Mutations in a nanobody against a DUF1566 domain

A phenylalanine just past a serine-proline-glycine stretch marks the site on the target, a DUF1566 domain-containing protein from Celeribacter baekdonensis. Every gain, loss or lack of change described here is a computational estimate, as is every structure, and none is measured.

Target sequence: MTDQTSGLVWQRCAVGMEWAANESRCIGEPEGLDLNAAHDAAANAAGGWRVPTGAELETLLFDTCEGPKIDSTAFPNISSSDFGDGANFWTSTEAMPGMFYYFEFMHGYVDMHSPGFTLSALLVRDQ

Starting nanobody: EVQLQESGGGLVQAGGSLRLSCAASGRTSSIYEIGWFRQAPGKEREFVAEINIDDGRTYYADSVKGRFTISRDNAKNTVYLQMNSLKPEDTAVYYCAAELYGLYRFGYWGQGTQVTVSS

In silico complex, binder last:
Amino acid sequence: MTDQTSGLVWQRCAVGMEWAANESRCIGEPEGLDLNAAHDAAANAAGGWRVPTGAELETLLFDTCEGPKIDSTAFPNISSSDFGDGANFWTSTEAMPGMFYYFEFMHGYVDMHSPGFTLSALLVRDQ
Amino acid sequence: EVQLQESGGGLVQAGGSLRLSCAASGRTSSIYEIGWFRQAPGKEREFVAEINIDDGRTYYADSVKGRFTISRDNAKNTVYLQMNSLKPEDTAVYYCAAELYGLYRFGYWGQGTQVTVSS
């Protein structure tokens, strides 16, 4: 899953889900992860995956008239598809000491939380 | 709708201990987490520790791991921060804060209690 504009490679599914190429969507449910667990999931995935910075995750914001504020072709069901609140994603960017940015893609906002809170994770790597 | 009051601050020598309390009142059944934060003069406020009210899960900043312990007494609607092996750099105003269910942020804050650690 390559974003040609940034030169970054993204997983299309939140950690805990799997890409189903024959359905062009993610299957399963996103795993709830505190930030350390999100970093561990990236480290355990082969291929140099990591939790994105806030600047990197911000590049995925997509100003849509309806639905999640992300490119739905590239990310067709990033855990926000069912009117639920499953679209909150960690970044590795510290907003204040001990508090890290996260992105909410259903409405397109950013906020911060302590890293012991559980959110979803979308992984990225360099080419 | 939620009020928080810290107590237990004071002056203590390095290596000593203090226990802070955060008493919650009002709509306490809506509280998801209680966190402790601190702010020293001229510095940004920083996260210290948090506890989930339902399951007791805790998380600590690296600077306090092994020295501080957060705990809860749900019958008294009170959260405690046991601070051991105190250092002068722990000197700060300590605040407790509450996150209500569904809000994804600490929206309610106490007035703060001063902790001063002398060398």
């Amino acid at each position: 899953m390559t974003d040609q504009t940034s030169g970054l490679v993204w997983q299309r599914c939140a950690v805990g889900m799997e890409w189903a190429a024959n359905e062009s969507r993610c299957i399963g449910e996103p795993e709830g992860l505190d930030l350390n667990a999100a970093h561990d999931a990236a480290a355990n995935a082969a291929g140099g995956w990591r939790v994105p910075t806030g600047a990197e995750l911000e590049t995925l914001l997509f100003d849509t008239c309806e639905g999640p504020k992300i490119d739905s072709t590239a990310f067709p069901n990033i855990s926000s598809s069912d009117f639920g609140d499953g679209a909150n994603f960690w970044t590795s960017t510290e907003a204040m000491p001990g508090m890290f940015y996260y992105f909410e893609f259903m409405h397109g906002y950013v906020d911060m939380h302590s890293p012991g809170f559980t959110l979803s994770a979308l992984l990225v790597r360099d080419q | 709708e939620v009020q928080l009051q810290e107590s237990g601050g004071g002056l203590v020598q390095a290596g000593g201990s203090l226990r802070l309390s955060c008493a919650a009142s009002g709509r306490t059944s809506s509280i998801y987490e209680i966190g402790w934060f601190r702010q020293a003069p001229g510095k940004e406020r920083e996260f210290v520790a948090e506890i989930n009210i339902d399951d007791g899960r805790t998380y600590y900043a690296d600077s306090v791991k092994g020295r501080f312990t957060i705990s809860r007494d749900n019958a008294k609607n009170t959260v405690y921060l046991q601070m051991n092996s105190l250092k002068p750099e722990d000197t700060a105003v300590y605040y407790c804060a509450a996150e209500l269910y569904g809000l994804y942020r600490f929206g309610y804050w106490g007035q703060g209690t001063q902790v001063t650690v002398s060398s």

Numbering runs sequentially along each chain rather than by an antibody scheme. That phenylalanine, target F117, follows S114, P115 and G116, which lead out of a strand spanning Y109 to H113. The nanobody's CDR loops meet this region, while its framework covers the target loop from M96 to M99, with a backbone hydrogen bond from binder F47 to target P97. All mutations are in the binder, and each trial is made from and compared with the incumbent, the best design so far.

Trial 1 combines E50->Q, R57->N and Y59->T in CDR2 with Y104->Q in CDR3, and is predicted to weaken binding. In the incumbent, E50 and R57 hydrogen-bond to target S114 and the G116 backbone, Y59 covers target P115 and G116, and Y104 lies against target N88, F117 and L119. The variant cannot be placed reliably, perhaps because it gives up two charges and two rings at once.

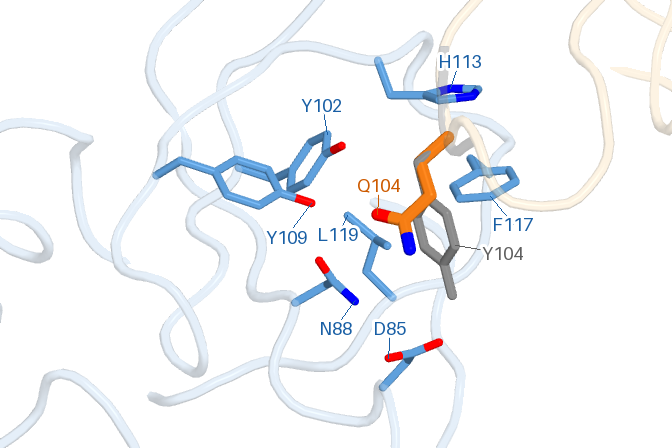
Binder Y104->Q, laid onto the incumbent's pose, near target N88, Y102, F117 and L119, with the old side chain gray, the new one orange and target residues blue. Throughout, dashed lines are the polar contacts of just the one model drawn; the text goes by what most predictions agree on, which may be fewer bonds.

Trial 2 makes L103->R, Y104->H and F106->Y in CDR3, and the result is a far better predicted binder. Whereas L103 has no stable contact, R103 rests on target Y109 and forms a salt bridge with target D111, which binder R105 now also touches. H104 keeps the backbone hydrogen bond to target Y102 and the contact with F117, but leaves N88 and L119. Y106 only grazes target M99 and H113, where F106 sat against H113. Pairing a positive charge with the target's aspartate is a plausible source of the gain, though it is not tested alone. This design becomes the incumbent.

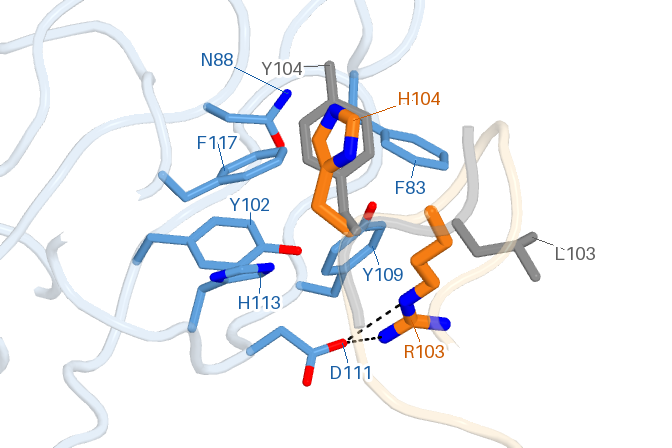
Binder Y104->H and L103->R near target Y102, Y109, D111 and F117.

Trial 3, with E99->N, R103->G and H104->F in CDR3, is expected to reduce affinity sharply. No dependable pose emerges. Glycine cannot replace the salt bridge to target D111 and may loosen the loop, while the shorter asparagine may miss the hydrogen bond that E99 makes to target H113.

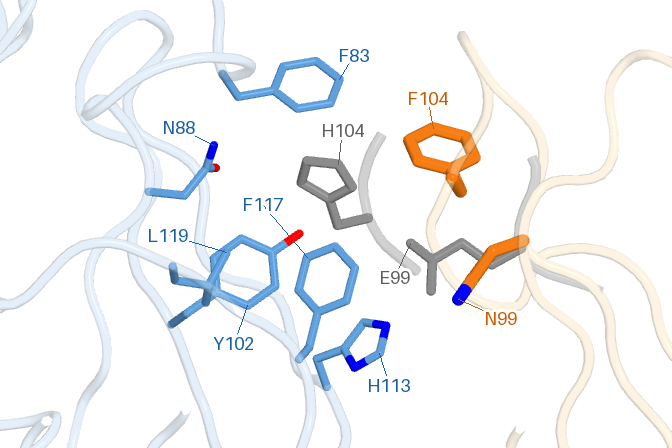
Binder H104->F and E99->N, laid onto the incumbent's pose, near target Y102, H113 and F117.

Trial 4 introduces Y32->M in CDR1, Y59->G, R103->Y and R105->S, and is predicted to weaken binding greatly. The mutations remove rings from target F117 and P115, along with both arginines beside target D111. The variant's placement is uncertain, and any of these losses could contribute.

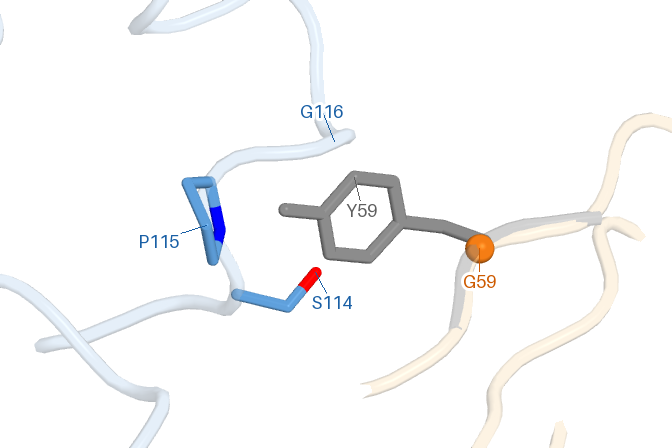
Binder Y59->G, laid onto the incumbent's pose, beside target S114, P115 and G116.

In trial 5, R103->L, H104->Y and R105->Y give a much poorer predicted binder. Two of these restore starting residues, and the third replaces the other arginine at target D111. The model finds no settled arrangement, possibly because neutral side chains offer that carboxylate no countercharge.

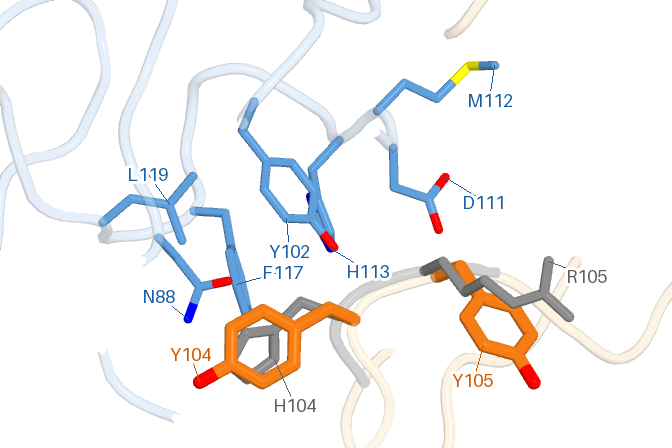
Binder H104->Y and R105->Y near target Y102, D111, M112 and F117.

Trial 6 carries R57->K, E99->L and G102->Q, and is expected to be a far weaker binder. In the incumbent, R57 only brushes target G116 and F117, and binder G102 has no steady partner. Leucine cannot hydrogen-bond to target H113 as E99 does, and replacing a glycine may strain CDR3, but without a reliable pose the cause stays open.

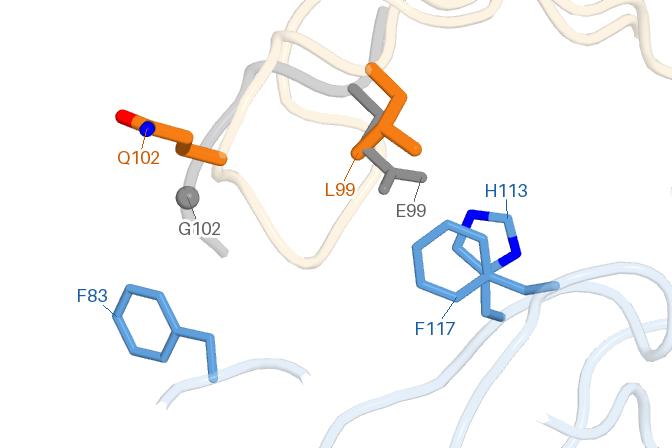
Binder E99->L and G102->Q near target F83, H113 and F117.

Trial 7 applies G102->K, R103->T and Y106->K, and is predicted to weaken binding substantially. Threonine lacks the reach and charge that R103 brings to target Y109 and D111, and lysine replaces a ring near the hydrophobic target M99. No trustworthy pose results, which suggests that extra positive charge elsewhere in the loop is not enough to compensate.

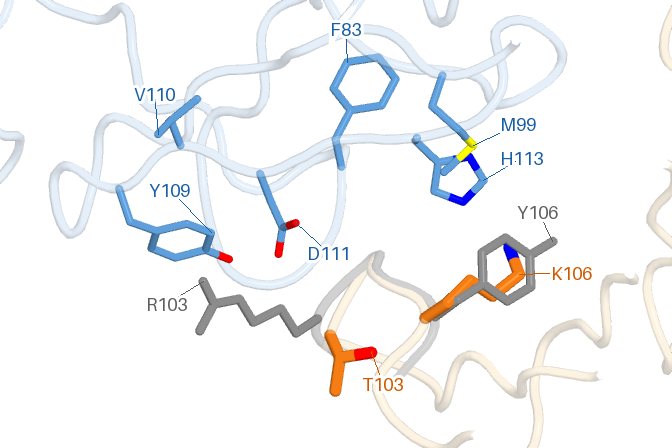
Binder R103->T and Y106->K near target M99, Y109, D111 and H113.

For trial 8, Y32->D, E33->P, E99->D and H104->W are expected to reduce affinity by a wide margin. In the incumbent, Y32, E33 and H104 all touch target F117, and E99 bonds to target H113. The variant has no well-defined position. Proline may distort CDR1, and tryptophan may be too bulky between target Y102 and F117.

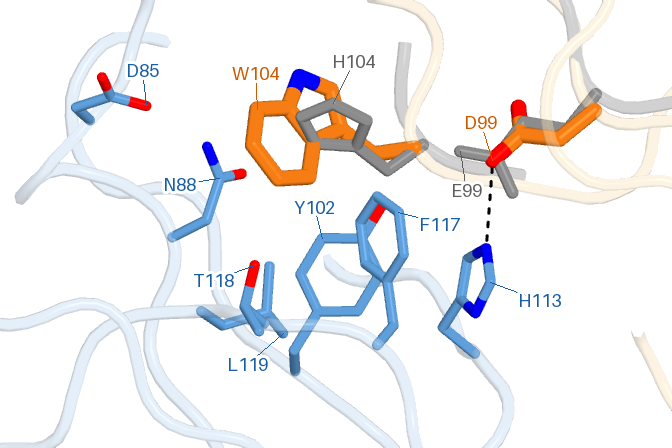
Binder H104->W and E99->D near target Y102, H113 and F117.

Trial 9 joins E99->N, R103->G and H104->F with Y106->F, yielding a much poorer predicted binder. It repeats trial 3 with the starting phenylalanine restored at 106, where it originally lay against target H113. That reversion does not recover a reliable pose, and the salt-bridging arginine is again absent.

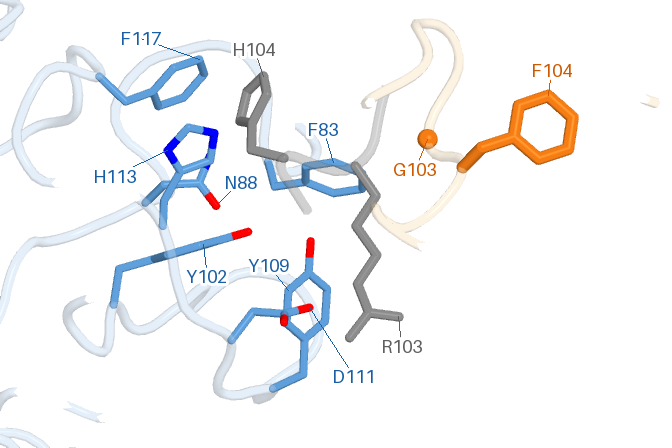
Binder H104->F and R103->G, laid onto the incumbent's pose, near target Y102, Y109, D111 and F117.

Trial 10 makes Y59->W, G102->F and R103->W, and is expected to be a far weaker binder. The ring over target P115 and G116 grows, and two large aromatics enter CDR3, one replacing the charged partner of target D111. The complex cannot be modelled with confidence, so crowding and lost charge both remain possible causes.

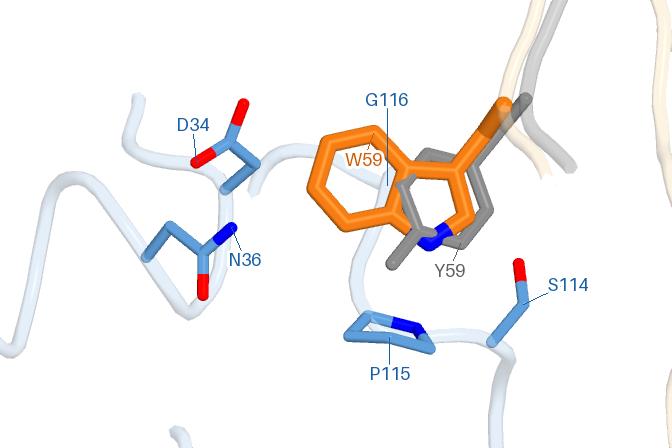
Binder Y59->W near target S114, P115 and G116.

Trial 11 makes R57->W, Y59->F and Y101->R, and is predicted to strengthen binding. W57 settles against target G116, which the arginine only skimmed, and F59 adds target S114 to its contacts with P115 and G116. Glycine has no side chain, so it leaves backbone open for a flat ring to cover. Position 101 has no lasting contact before or after. All three mutations pass into the new incumbent.

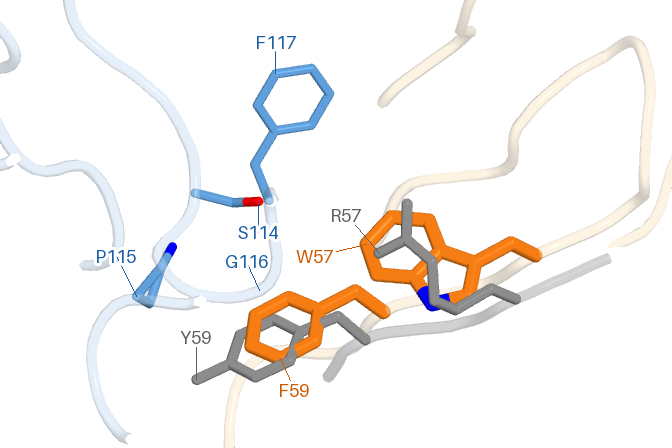
Binder Y59->F and R57->W beside target S114, P115, G116 and F117.

With E99->Q, R103->L and H104->Q, trial 12 is expected to reduce affinity greatly. Q99 keeps the hydrogen bond to target H113, and Q104 keeps both the backbone bond to target Y102 and the contact with F117. L103, however, loses target Y109 and the D111 salt bridge. This points to the arginine, although the glutamines could also carry a cost.

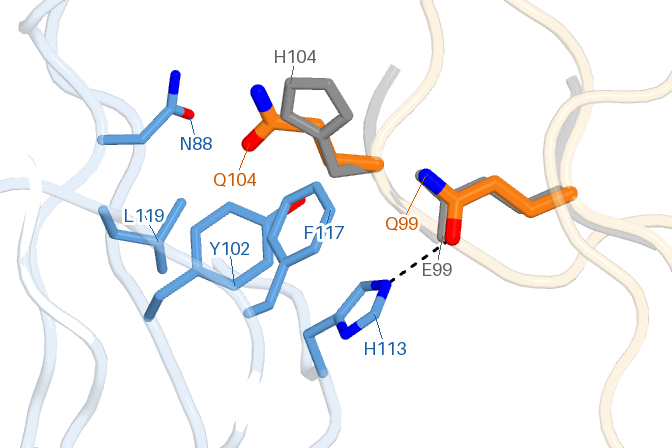
Binder H104->Q and E99->Q near target Y102, H113 and F117.

Trial 13 combines Y32->F, F59->Y, R105->L and Y106->D into a far poorer predicted binder. The aromatic swaps preserve their contacts. L105 touches target D111 and M112 and bonds to D111 through its backbone, and binder E33 gains a hydrogen bond to target H113. However, D106 leaves target M99, R103 loses its salt bridge, and H104 loses its hold on target Y102 and F117. The mutations at 105 and 106 may thus unsettle their neighbours in CDR3.

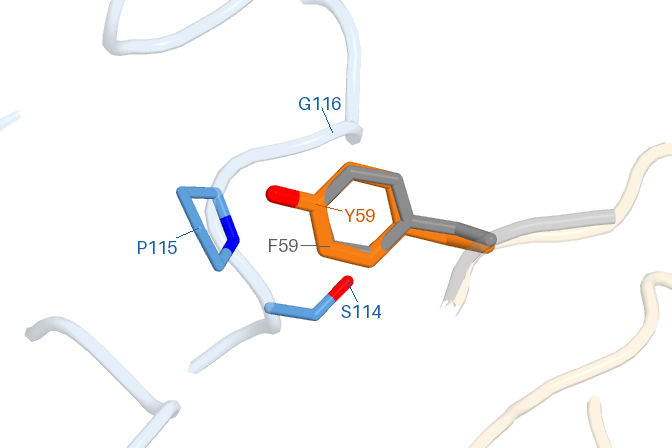
Binder F59->Y beside target S114, P115 and G116.

Trial 14 introduces E33->D, I53->L, F59->D and E99->A, and is expected to enhance affinity. The nanobody shifts, and D59 trades ring packing for hydrogen bonds to target S114 and the G116 backbone, polar groups that suit a small carboxylate. W57 extends onto target H113 and F117, and H104 gains a hydrogen bond to target D111. In exchange, A99 gives up target H113, positions 32 and 33 leave target F117, and framework F37 and R45 lose target M99 and M96, respectively. Position 53 stays out of contact. The new bonds appear to outweigh these losses, and the variant becomes the incumbent.

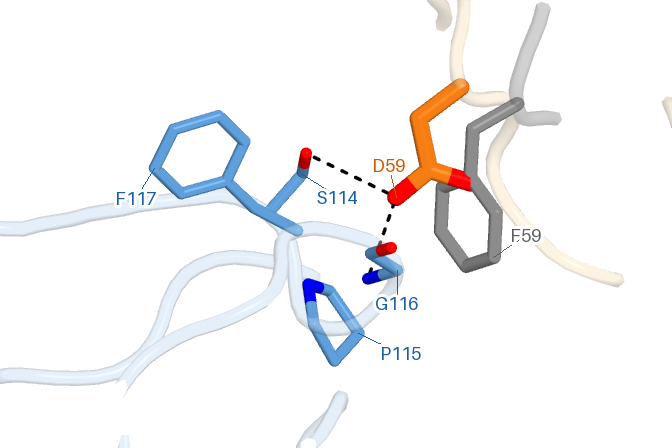
Binder F59->D beside target S114, P115, G116 and F117.

Trial 15 makes D55->S, W57->R, D59->Y and A99->D, and is predicted to weaken binding severely. The pose moves again, restoring the earlier contacts of Y32, F37 and R45, and D99 bonds to target H113. Yet R57 scarcely reaches target G116 and F117, Y59 offers packing on P115 and G116 in place of hydrogen bonds, and H104 and R105 lose their bonds to target D111 and M112. Position 55 makes no steady contact either way. The recovered contacts seem to be worth less than those lost.

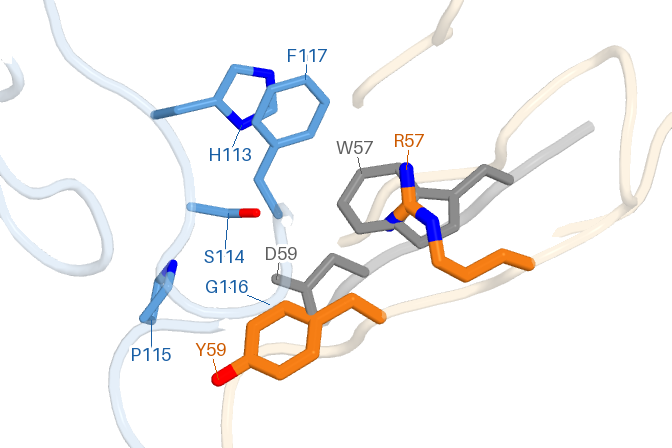
Binder D59->Y and W57->R near target H113, S114, P115, G116 and F117.

The best design is that of trial 14, which also carries the mutations of trials 2 and 11. It has a confidently modelled interface and is a far better predicted binder than the start.

Final nanobody: EVQLQESGGGLVQAGGSLRLSCAASGRTSSIYDIGWFRQAPGKEREFVAEINLDDGWTDYADSVKGRFTISRDNAKNTVYLQMNSLKPEDTAVYYCAAALRGRHRYGYWGQGTQVTVSS

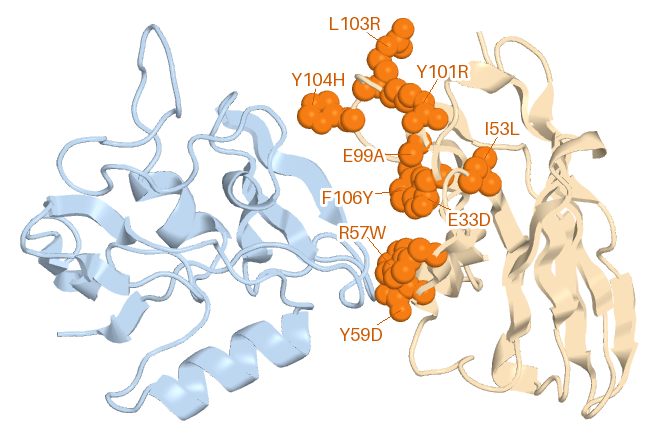
The whole final complex, with the target pale blue, the binder pale orange and side chains that differ from the start as orange spheres.

The predictions favor a binder that engages three parts of this target. At the loop from S114 to F117, they favor hydrogen-bond acceptors at binder 50 and 59 and a broad ring at 57. At the strand from D111 to H113, they favor polar and basic CDR3 residues, with H104 bonding to D111 and R105 to all three residues. At the loop from M96 to M99, they favor hydrophobic cover from binder F37, F47 and Y106, with E44 and E46 against target P97.

Arginine at binder 103 is also worth keeping, since every variant that replaces it fares much worse, although it is not among the final model's steady contacts. A hydrogen bond from position 99 appears dispensable. The predictions disfavor combinations that strip the arginines from 103 or 105, put a charge at 106, or replace the glycine at 102. Because the mutations always come in groups, each of these preferences remains an inference.